The target is a polymerase nucleotidyl transferase domain-containing protein from Pseudomonadota.

Target sequence: MKPSLLLQSRKKEILAVFGKYPLICNPRVFGSVSRGDDTENSDIDLLVDAKTGTTLLDLGGLQEELQKLLGIKVDLLTPDDISAHFRDKVLTEAVAL

Starting antibody Fv, with VH and VL each numbered sequentially: VH: QVQLVQSGGGVVQPGRSLKLSCLASGYTSDPLIMNWVKQRPGRGLEWIGRIDFDDGDTHYNQDFKDRFTISRDKSKNTLYLQMNSLRPEDTAVYYCARDTYTTIADWGQGTLVTVSS VL: DIQMTQSPSTLSASVGDRVTITCKASENIKYKLSWYQQKPGKAPKLLIYGFFRLQTGVPSRFSGSGSGTDFTLTISSLQPDDFATYYCGQDLTDPLTFGQGTKVEVK

Backbone model:
Amino acid sequence: MKPSLLLQSRKKEILAVFGKYPLICNPRVFGSVSRGDDTENSDIDLLVDAKTGTTLLDLGGLQEELQKLLGIKVDLLTPDDISAHFRDKVLTEAVAL
Amino acid sequence: QVQLVQSGGGVVQPGRSLKLSCLASGYTSDPLIMNWVKQRPGRGLEWIGRIDFDDGDTHYNQDFKDRFTISRDKSKNTLYLQMNSLRPEDTAVYYCARDTYTTIADWGQGTLVTVSS
Amino acid sequence: DIQMTQSPSTLSASVGDRVTITCKASENIKYKLSWYQQKPGKAPKLLIYGFFRLQTGVPSRFSGSGSGTDFTLTISSLQPDDFATYYCGQDLTDPLTFGQGTKVEVK
């Protein structure tokens, strides 16, 4: 199943998982899913904002829980994780969940 | 799946020039940022520079900036490394490599360049 | 330039061993550390990026940890396919720089 369809069909469950992590907010999708050209082999690229106090365990835990829920690779990134030469492009193309 | 196929290596004399090629093939909708990386025999990896395939913008390691030029041909999906005034210490395998959004991920098979008399 | 120092340079191990390789950056590189595996005659293969994030298709026995300047690659139970040279690299600032490598070889 394409990641774009999976995200749409499981949106309620995904948002419930985000609710467990109150310091991680503003979930957005970018990459092939946001452009509408994903394939069955595509990963899910998610962009989030991490409030002060967010740990790597929080980010890693959320990423792992989403991967378990969706059964495909999820890359959960903050703007700081994006290479500087991509960051503005990613922020412009990202689409809210 | 993106594949990087390299060509253009060989044996050359000191002071000569050589142009390496790297063909990017396969489907991708992600941005195409390409790097050149040098590896001397039995040594570590040394970044040469990168180019944005879209606008041709380049960034170089200063150690290579005076003799090496990175370019691309968008119509052929091909990355180039022009190496001038070659020296024996330029003997190495040269890799082209593609960035993802975060780091270098996809690597070509490498091209051997040997600079000797 | 940011210098990346790996240790050990060579490591002898047996199948089933827990293997750890360290990488130190000369200054704080935040999350911007990657680990690569290279076998003789082959290109490097990305294992880990963002110091802890596992690349697609990489076995879960590989993991990364660390903070700021000190980073570790761990192989929880070494397999025959894991005998190779490992490199860390940073991409916080240009020029991108790599460690000198750690060769993991048969004991």
């Amino acid at each position: 199943m394409k990641p774009s369809l999976l995200l749409q069909s499981r949106k309620k469950e995904i948002l419930a998982v985000f609710g467990k992590y109150p310091l991680i907010c503003n979930p957005r999708v970018f990459g092939s899913v946001s452009r509408g050209d994903d394939t069955e082999n595509s990963d899910i690229d998610l962009l989030v904002d991490a409030k002060t106090g967010t740990t790597l365990l929080d980010l890693g835990g959320l990423q792992e829980e989403l991967q378990k829920l969706l059964g495909i690779k999820v890359d959960l990134l903050t703007p700081d994780d994006i290479s500087a030469h991509f960051r503005d492009k990613v922020l412009t193309e990202a689409v809210a969940l | 799946q993106v594949q990087l196929v390299q060509s253009g290596g060989g044996v050359v004399q000191p002071g000569r020039s050589l142009k390496l090629s790297c063909l990017a093939s396969g489907y991708t909708s992600d941005p195409l940022i390409m790097n050149w990386v040098k590896q001397r025999p039995g040594r570590g990896l040394e970044w040469i520079g990168r180019i944005d395939f879209d606008d041709g913008d380049t960034h170089y390691n200063q150690d290579f900036k005076d003799r090496f030029t990175i370019s691309r041909d968008k119509s052929k999906n091909t990355l180039y490394l022009q190496m001038n005034s070659l020296r024996p210490e330029d003997t190495a395998v040269y890799y082209c490599a593609r960035d993802t959004y975060t780091t270098i991920a996809d690597w070509g098979q490498g091209t051997l360049v040997t600079v000797s008399s | 330039d940011i210098q990346m120092t790996q240790s050990p340079s060579t490591l002898s191990a047996s199948v089933g061993d827990r293997v750890t390789i360290t990488c130190k950056a000369s200054e704080n590189i935040k999350y911007k550390l990657s680990w690569y595996q290279q076998k003789p005659g082959k290109a490097p293969k990305l294992l880990i990026y963002g110091f802890f994030r596992l690349q697609t298709g990489v076995p879960s026995r590989f993991s990364g940890s660390g903070s700021g300047t000190d980073f570790t690659l761990t192989i929880s139970s070494l397999q025959p396919d894991d005998f190779a040279t490992y490199y860390c690299g940073q991409d916080l600032t240009d020029p991108l720089t790599f460690g000198q490598g750690t060769k993991v070889e048969v004991k």

All structures here, and all judgments that binding rises, falls or holds, are computed rather than measured.

Carrying VH R50Y and VL F52Y, the binder is predicted to attach to the target more firmly. In CDR-H2, VH Tyr50 lies against target His85, as the arginine did. In CDR-L2, VL Tyr52 settles against target Leu56, which the phenylalanine only grazed. Target His85 also gains packing from VH Asp99 and a hydrogen bond from VL Asp94, although two hydrogen bonds from CDR-H3 to target Ser83 disappear. Better enclosure of the histidine may explain the gain, but this variant cannot separate the mutations. Both pass into the new parent.

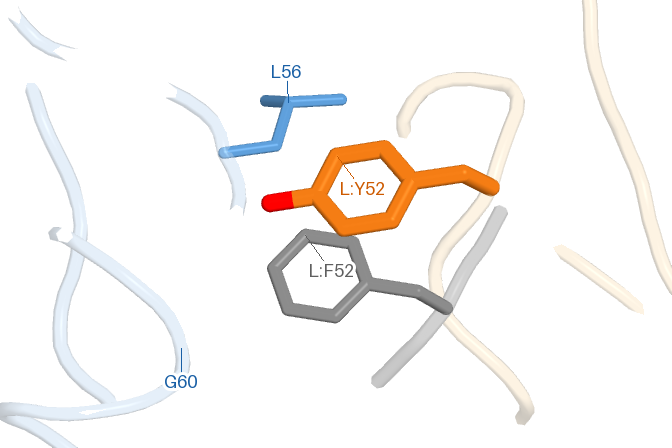
VL F52Y near target Leu56 and Gly60, with the old side chain in gray, the new one in orange and target residues in blue. Dashes in these pictures mark polar contacts in a single prediction; the description keeps to bonds found in a majority of the models.

For the VL K32F variant, binding to the target probably deteriorates sharply. VL Lys32, in CDR-L1, hydrogen-bonds to the backbone of target Asp81 and Ile82. Phenylalanine rests against target Asp80 and Ile82 but has no side-chain donor, and VH Tyr101 also loses contact with target Gly31. Backbone carbonyls in an acidic patch seem better served by an amine than by a nonpolar ring. The lysine stays.

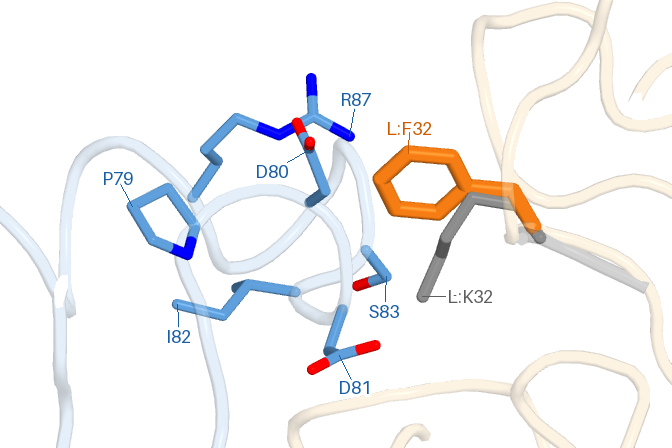
VL K32F beside target Asp80, Asp81, Ile82 and Ser83.

Under VL Y31R, predicted affinity for the target goes up. The parent's tyrosine hardly reaches target Asp80 and Asp81, whereas arginine forms a salt bridge with Asp81 and a hydrogen bond to target Thr78. A long, positively charged side chain apparently suits this acidic surface, and the variant becomes the parent.

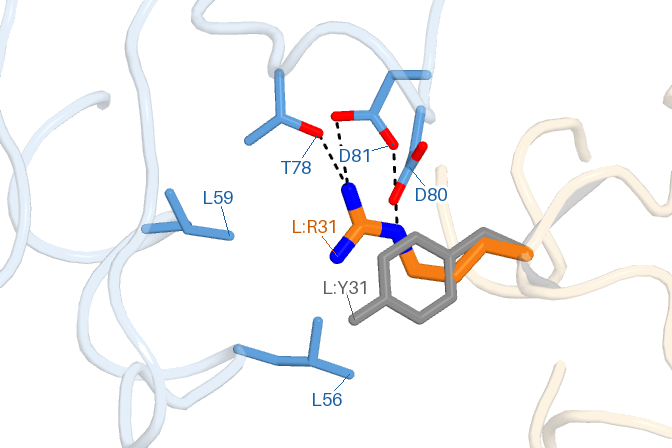
VL Y31R with target Thr78, Asp80 and Asp81.

The variant combining VH P31I and VL Y52L is set against the parent, and its computed binding is inferior. In CDR-H1, isoleucine keeps the proline's contact with target Phe86, but VH Ser29 loses its backbone hydrogen bond to target Arg35, even as VH Asp30 gains packing there. Meanwhile VL Leu52 only skims target Leu56. Either loss could contribute, and neither mutation is kept.

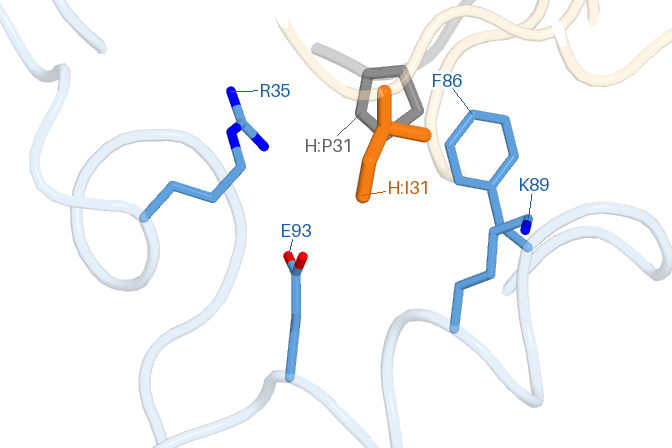
VH P31I among target Arg35, Phe86, Lys89 and Glu93.

With VH P31R and VL F51P, the binder is expected to attach about as firmly as the parent. VH Arg31 lies against target Phe86 and Lys89, at the price of bringing two positive charges together. VL Pro51 gives up the phenylalanine's contact with target Leu56, while VL Asp91 gains contacts with target Ser83 and Ala84. Gains and losses may cancel, and the parent is retained.

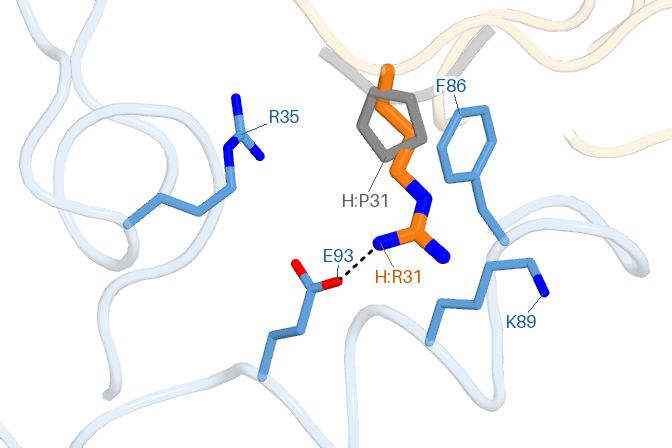
VH P31R near target Phe86 and Lys89.

For the variant with VH T103S and VL I29V, binding probably improves. In CDR-H3, VH Thr103 only brushed target Ser83, whereas the serine makes a backbone hydrogen bond to it. VH Tyr101 and Thr102 also recover their bonds to that residue. VL residue 29 makes no lasting target contact in either form. The smaller serine may let CDR-H3 sit closer to the target loop, but an indirect effect of the valine cannot be excluded. Both mutations are carried forward.

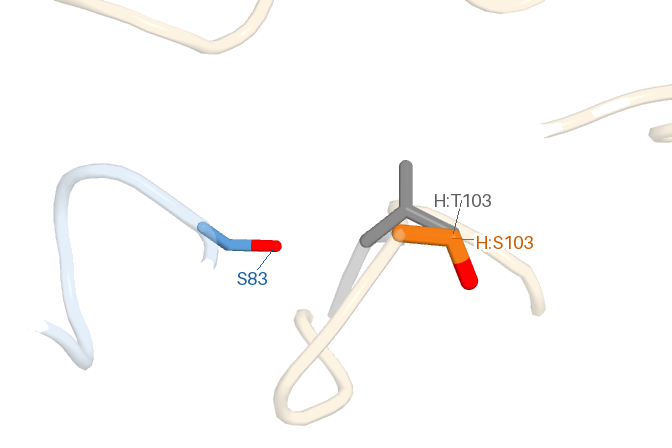
VH T103S next to target Ser83.

Under VH P31L, modelled affinity goes down. Leucine keeps contact with target Phe86 but trades target Lys89 for Arg35. VH Ser29 again loses its backbone hydrogen bond to that arginine, and VH Asp30 comes close to the like-charged target Asp37. The same bond disappeared in the isoleucine variant but not in the arginine one, suggesting that branched aliphatic side chains disturb this stretch of CDR-H1. Proline remains.

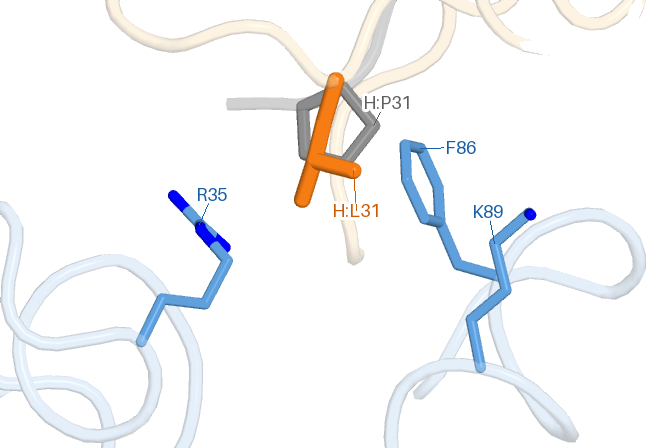
VH P31L with target Arg35, Phe86 and Lys89.

Compared with the parent, the VH Y50R reversion has inferior predicted binding. Arginine still lies against target His85, but the surrounding contacts thin out: VH Trp47 leaves that histidine, VH Ile33 leaves target Lys89, and VH Thr102 loses its bond to target Ser83. New peripheral hydrogen bonds to target Asp37 and Lys73 apparently do not compensate. Tyrosine is worth keeping in its own right, perhaps because it supports its neighbors.

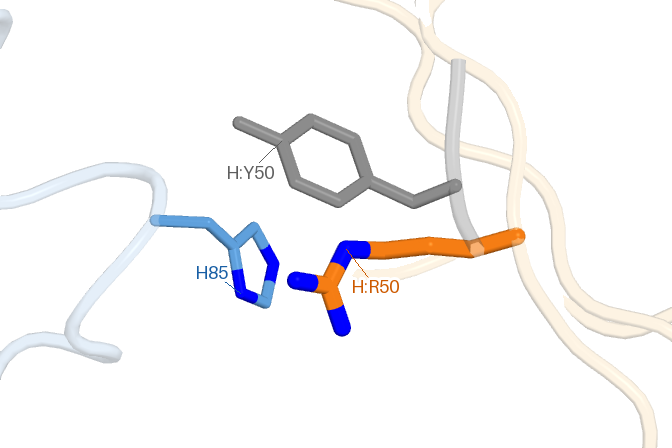
VH Y50R against target His85.

Carrying VH N35V and VH Y101G, the binder is predicted to attach far less firmly. VH Tyr101 fits against target Phe30, Phe86 and Val90 and hydrogen-bonds to target Arg35. Glycine preserves only the backbone bonds to target Ser83. VH Val35 loses the asparagine's marginal contact with target His85, and packing on target Lys89 also recedes. Emptying the hydrophobic site is the likelier cause, although the mutations are not tested apart. Both are dropped.

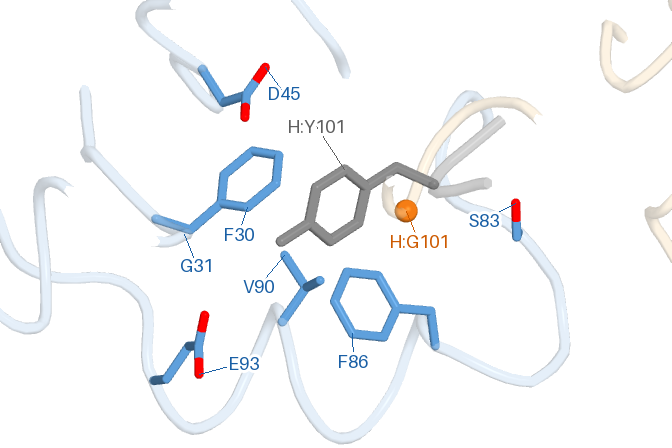
VH Y101G with target Phe30, Ser83, Phe86 and Val90.

For the variant with VH N35D and VL Y52V, binding probably persists largely unchanged. VH Asp35 turns a glancing contact with target His85 into a hydrogen bond, while VL Val52 loses touch with target Leu56. VL Lys32 and Asp91 add contacts with target Ser83. The polar gains may offset the lost packing, and the parent stands.

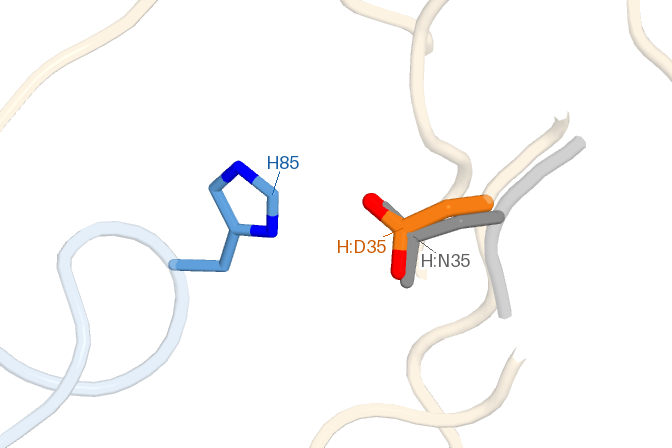
VH N35D beside target His85.

Under VL D91H and VL D94T, computed affinity goes down steeply. In the parent's CDR-L3, VL Asp91 hydrogen-bonds to target Ser83 and, backbone to backbone, to Ala84, while VL Asp94 bonds to target His85. The variant cannot be placed reliably on the target, so its contacts are unknown. Losing both carboxylates plausibly removes an anchor, but their separate roles are unresolved. Both aspartates stay.

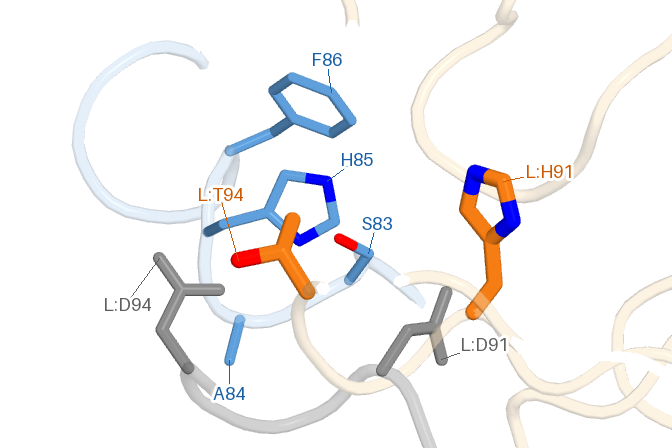
VL D91H and D94T near target Ser83, Ala84, His85 and Phe86.

The VH Y50L variant is set against the parent, and its predicted binding is far inferior. Leucine still touches target His85, but VH Trp47 no longer does, and both VH Pro31 and Ile33 lose target Lys89. A few contacts appear at the edges of the site. Hydrophobicity alone seems a poor substitute for tyrosine's flat ring and hydroxyl, and the mutation is discarded.

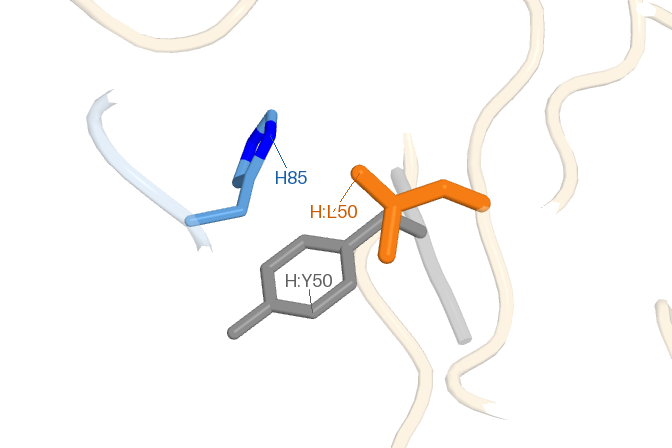
VH Y50L against target His85.

With VL Y52H, the binder is expected to attach with roughly equal firmness. Histidine rests on target Leu56 as tyrosine does, and no other contacts change. Either ring appears adequate here, so the parent keeps its tyrosine.

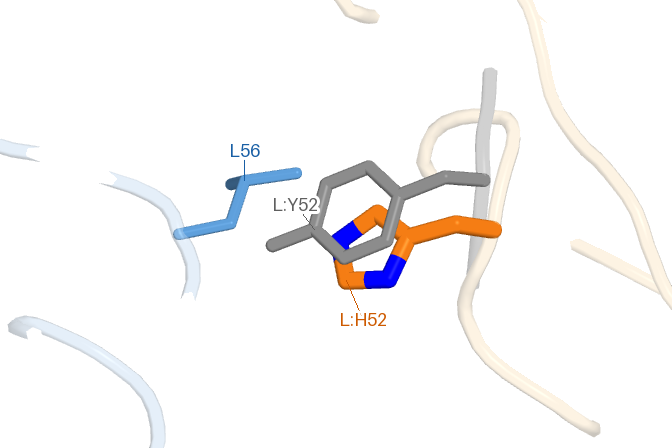
VL Y52H beside target Leu56.

For the VH Y50H variant, binding probably deteriorates. Histidine packs against target His85 and even adds a hydrogen bond to it, yet VH Trp47 loses that residue and VH Ile33 loses target Lys89. As with arginine and leucine, the surrounding fit seems to count for more than the direct contact. The mutation is not adopted.

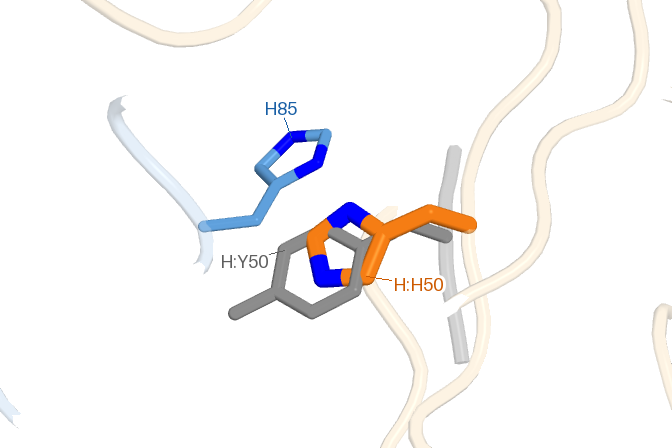
VH Y50H against target His85.

Under VH Y50F and VL D94E, predicted affinity drops sharply. Phenylalanine retains packing on target His85, but the longer glutamate loses the aspartate's hydrogen bond and hardly touches that residue. VH Pro31 and Ile33 also lose target Lys89. The missing hydroxyl, the displaced carboxylate or both could be responsible, and neither mutation is kept.

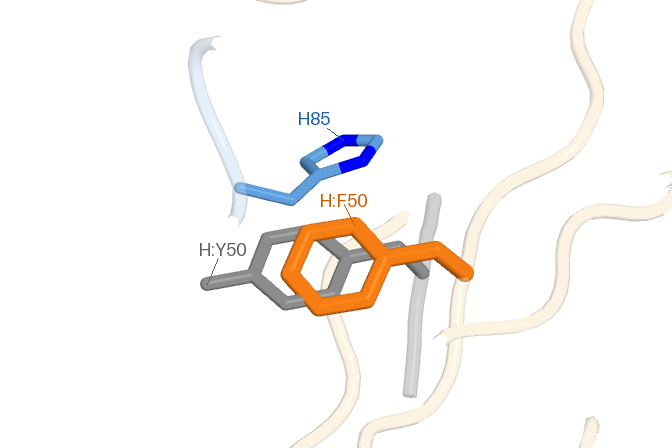
VH Y50F against target His85.

The best design overall carries VH R50Y and T103S with VL I29V, Y31R and F52Y. It is predicted to bind far better than the starting antibody, with moderate confidence in the modelled interface.

Its sequence: VH: QVQLVQSGGGVVQPGRSLKLSCLASGYTSDPLIMNWVKQRPGRGLEWIGYIDFDDGDTHYNQDFKDRFTISRDKSKNTLYLQMNSLRPEDTAVYYCARDTYTSIADWGQGTLVTVSS VL: DIQMTQSPSTLSASVGDRVTITCKASENVKRKLSWYQQKPGKAPKLLIYGFYRLQTGVPSRFSGSGSGTDFTLTISSLQPDDFATYYCGQDLTDPLTFGQGTKVEVK

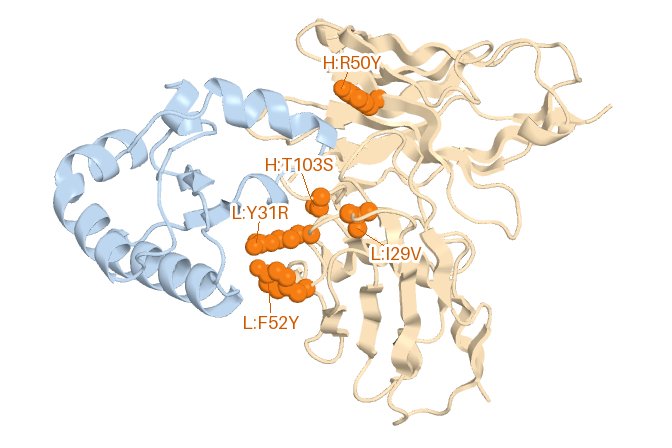
The final complex, with the target in pale blue, the binder in pale orange and side chains that differ from the start as orange spheres.

The predictions favor a binder that closely surrounds target Ser83 through Phe86. Target His85 is best served by tyrosine at VH 50, where arginine, histidine and leucine all fare worse, and the favored design keeps aspartates at VL 91 and 94 for short polar contacts. VH Tyr101 supplies a large ring for target Phe30, Phe86 and Val90. The CDR-H3 backbone bonds to target Ser83, possibly helped by serine at VH 103.

Around target Asp81, the predictions favor positively charged hydrogen-bond donors, arginine at VL 31 and lysine at VL 32, over the aromatic residues tried. Contacts with target Leu56 look more forgiving, with tyrosine or histidine serving at VL 52. Leucine at VH 31 is best avoided, and perhaps isoleucine too. So are changes that remove the VH 101 ring, replace both CDR-L3 aspartates, or gain a direct contact at the expense of the packing around target His85 and Lys89.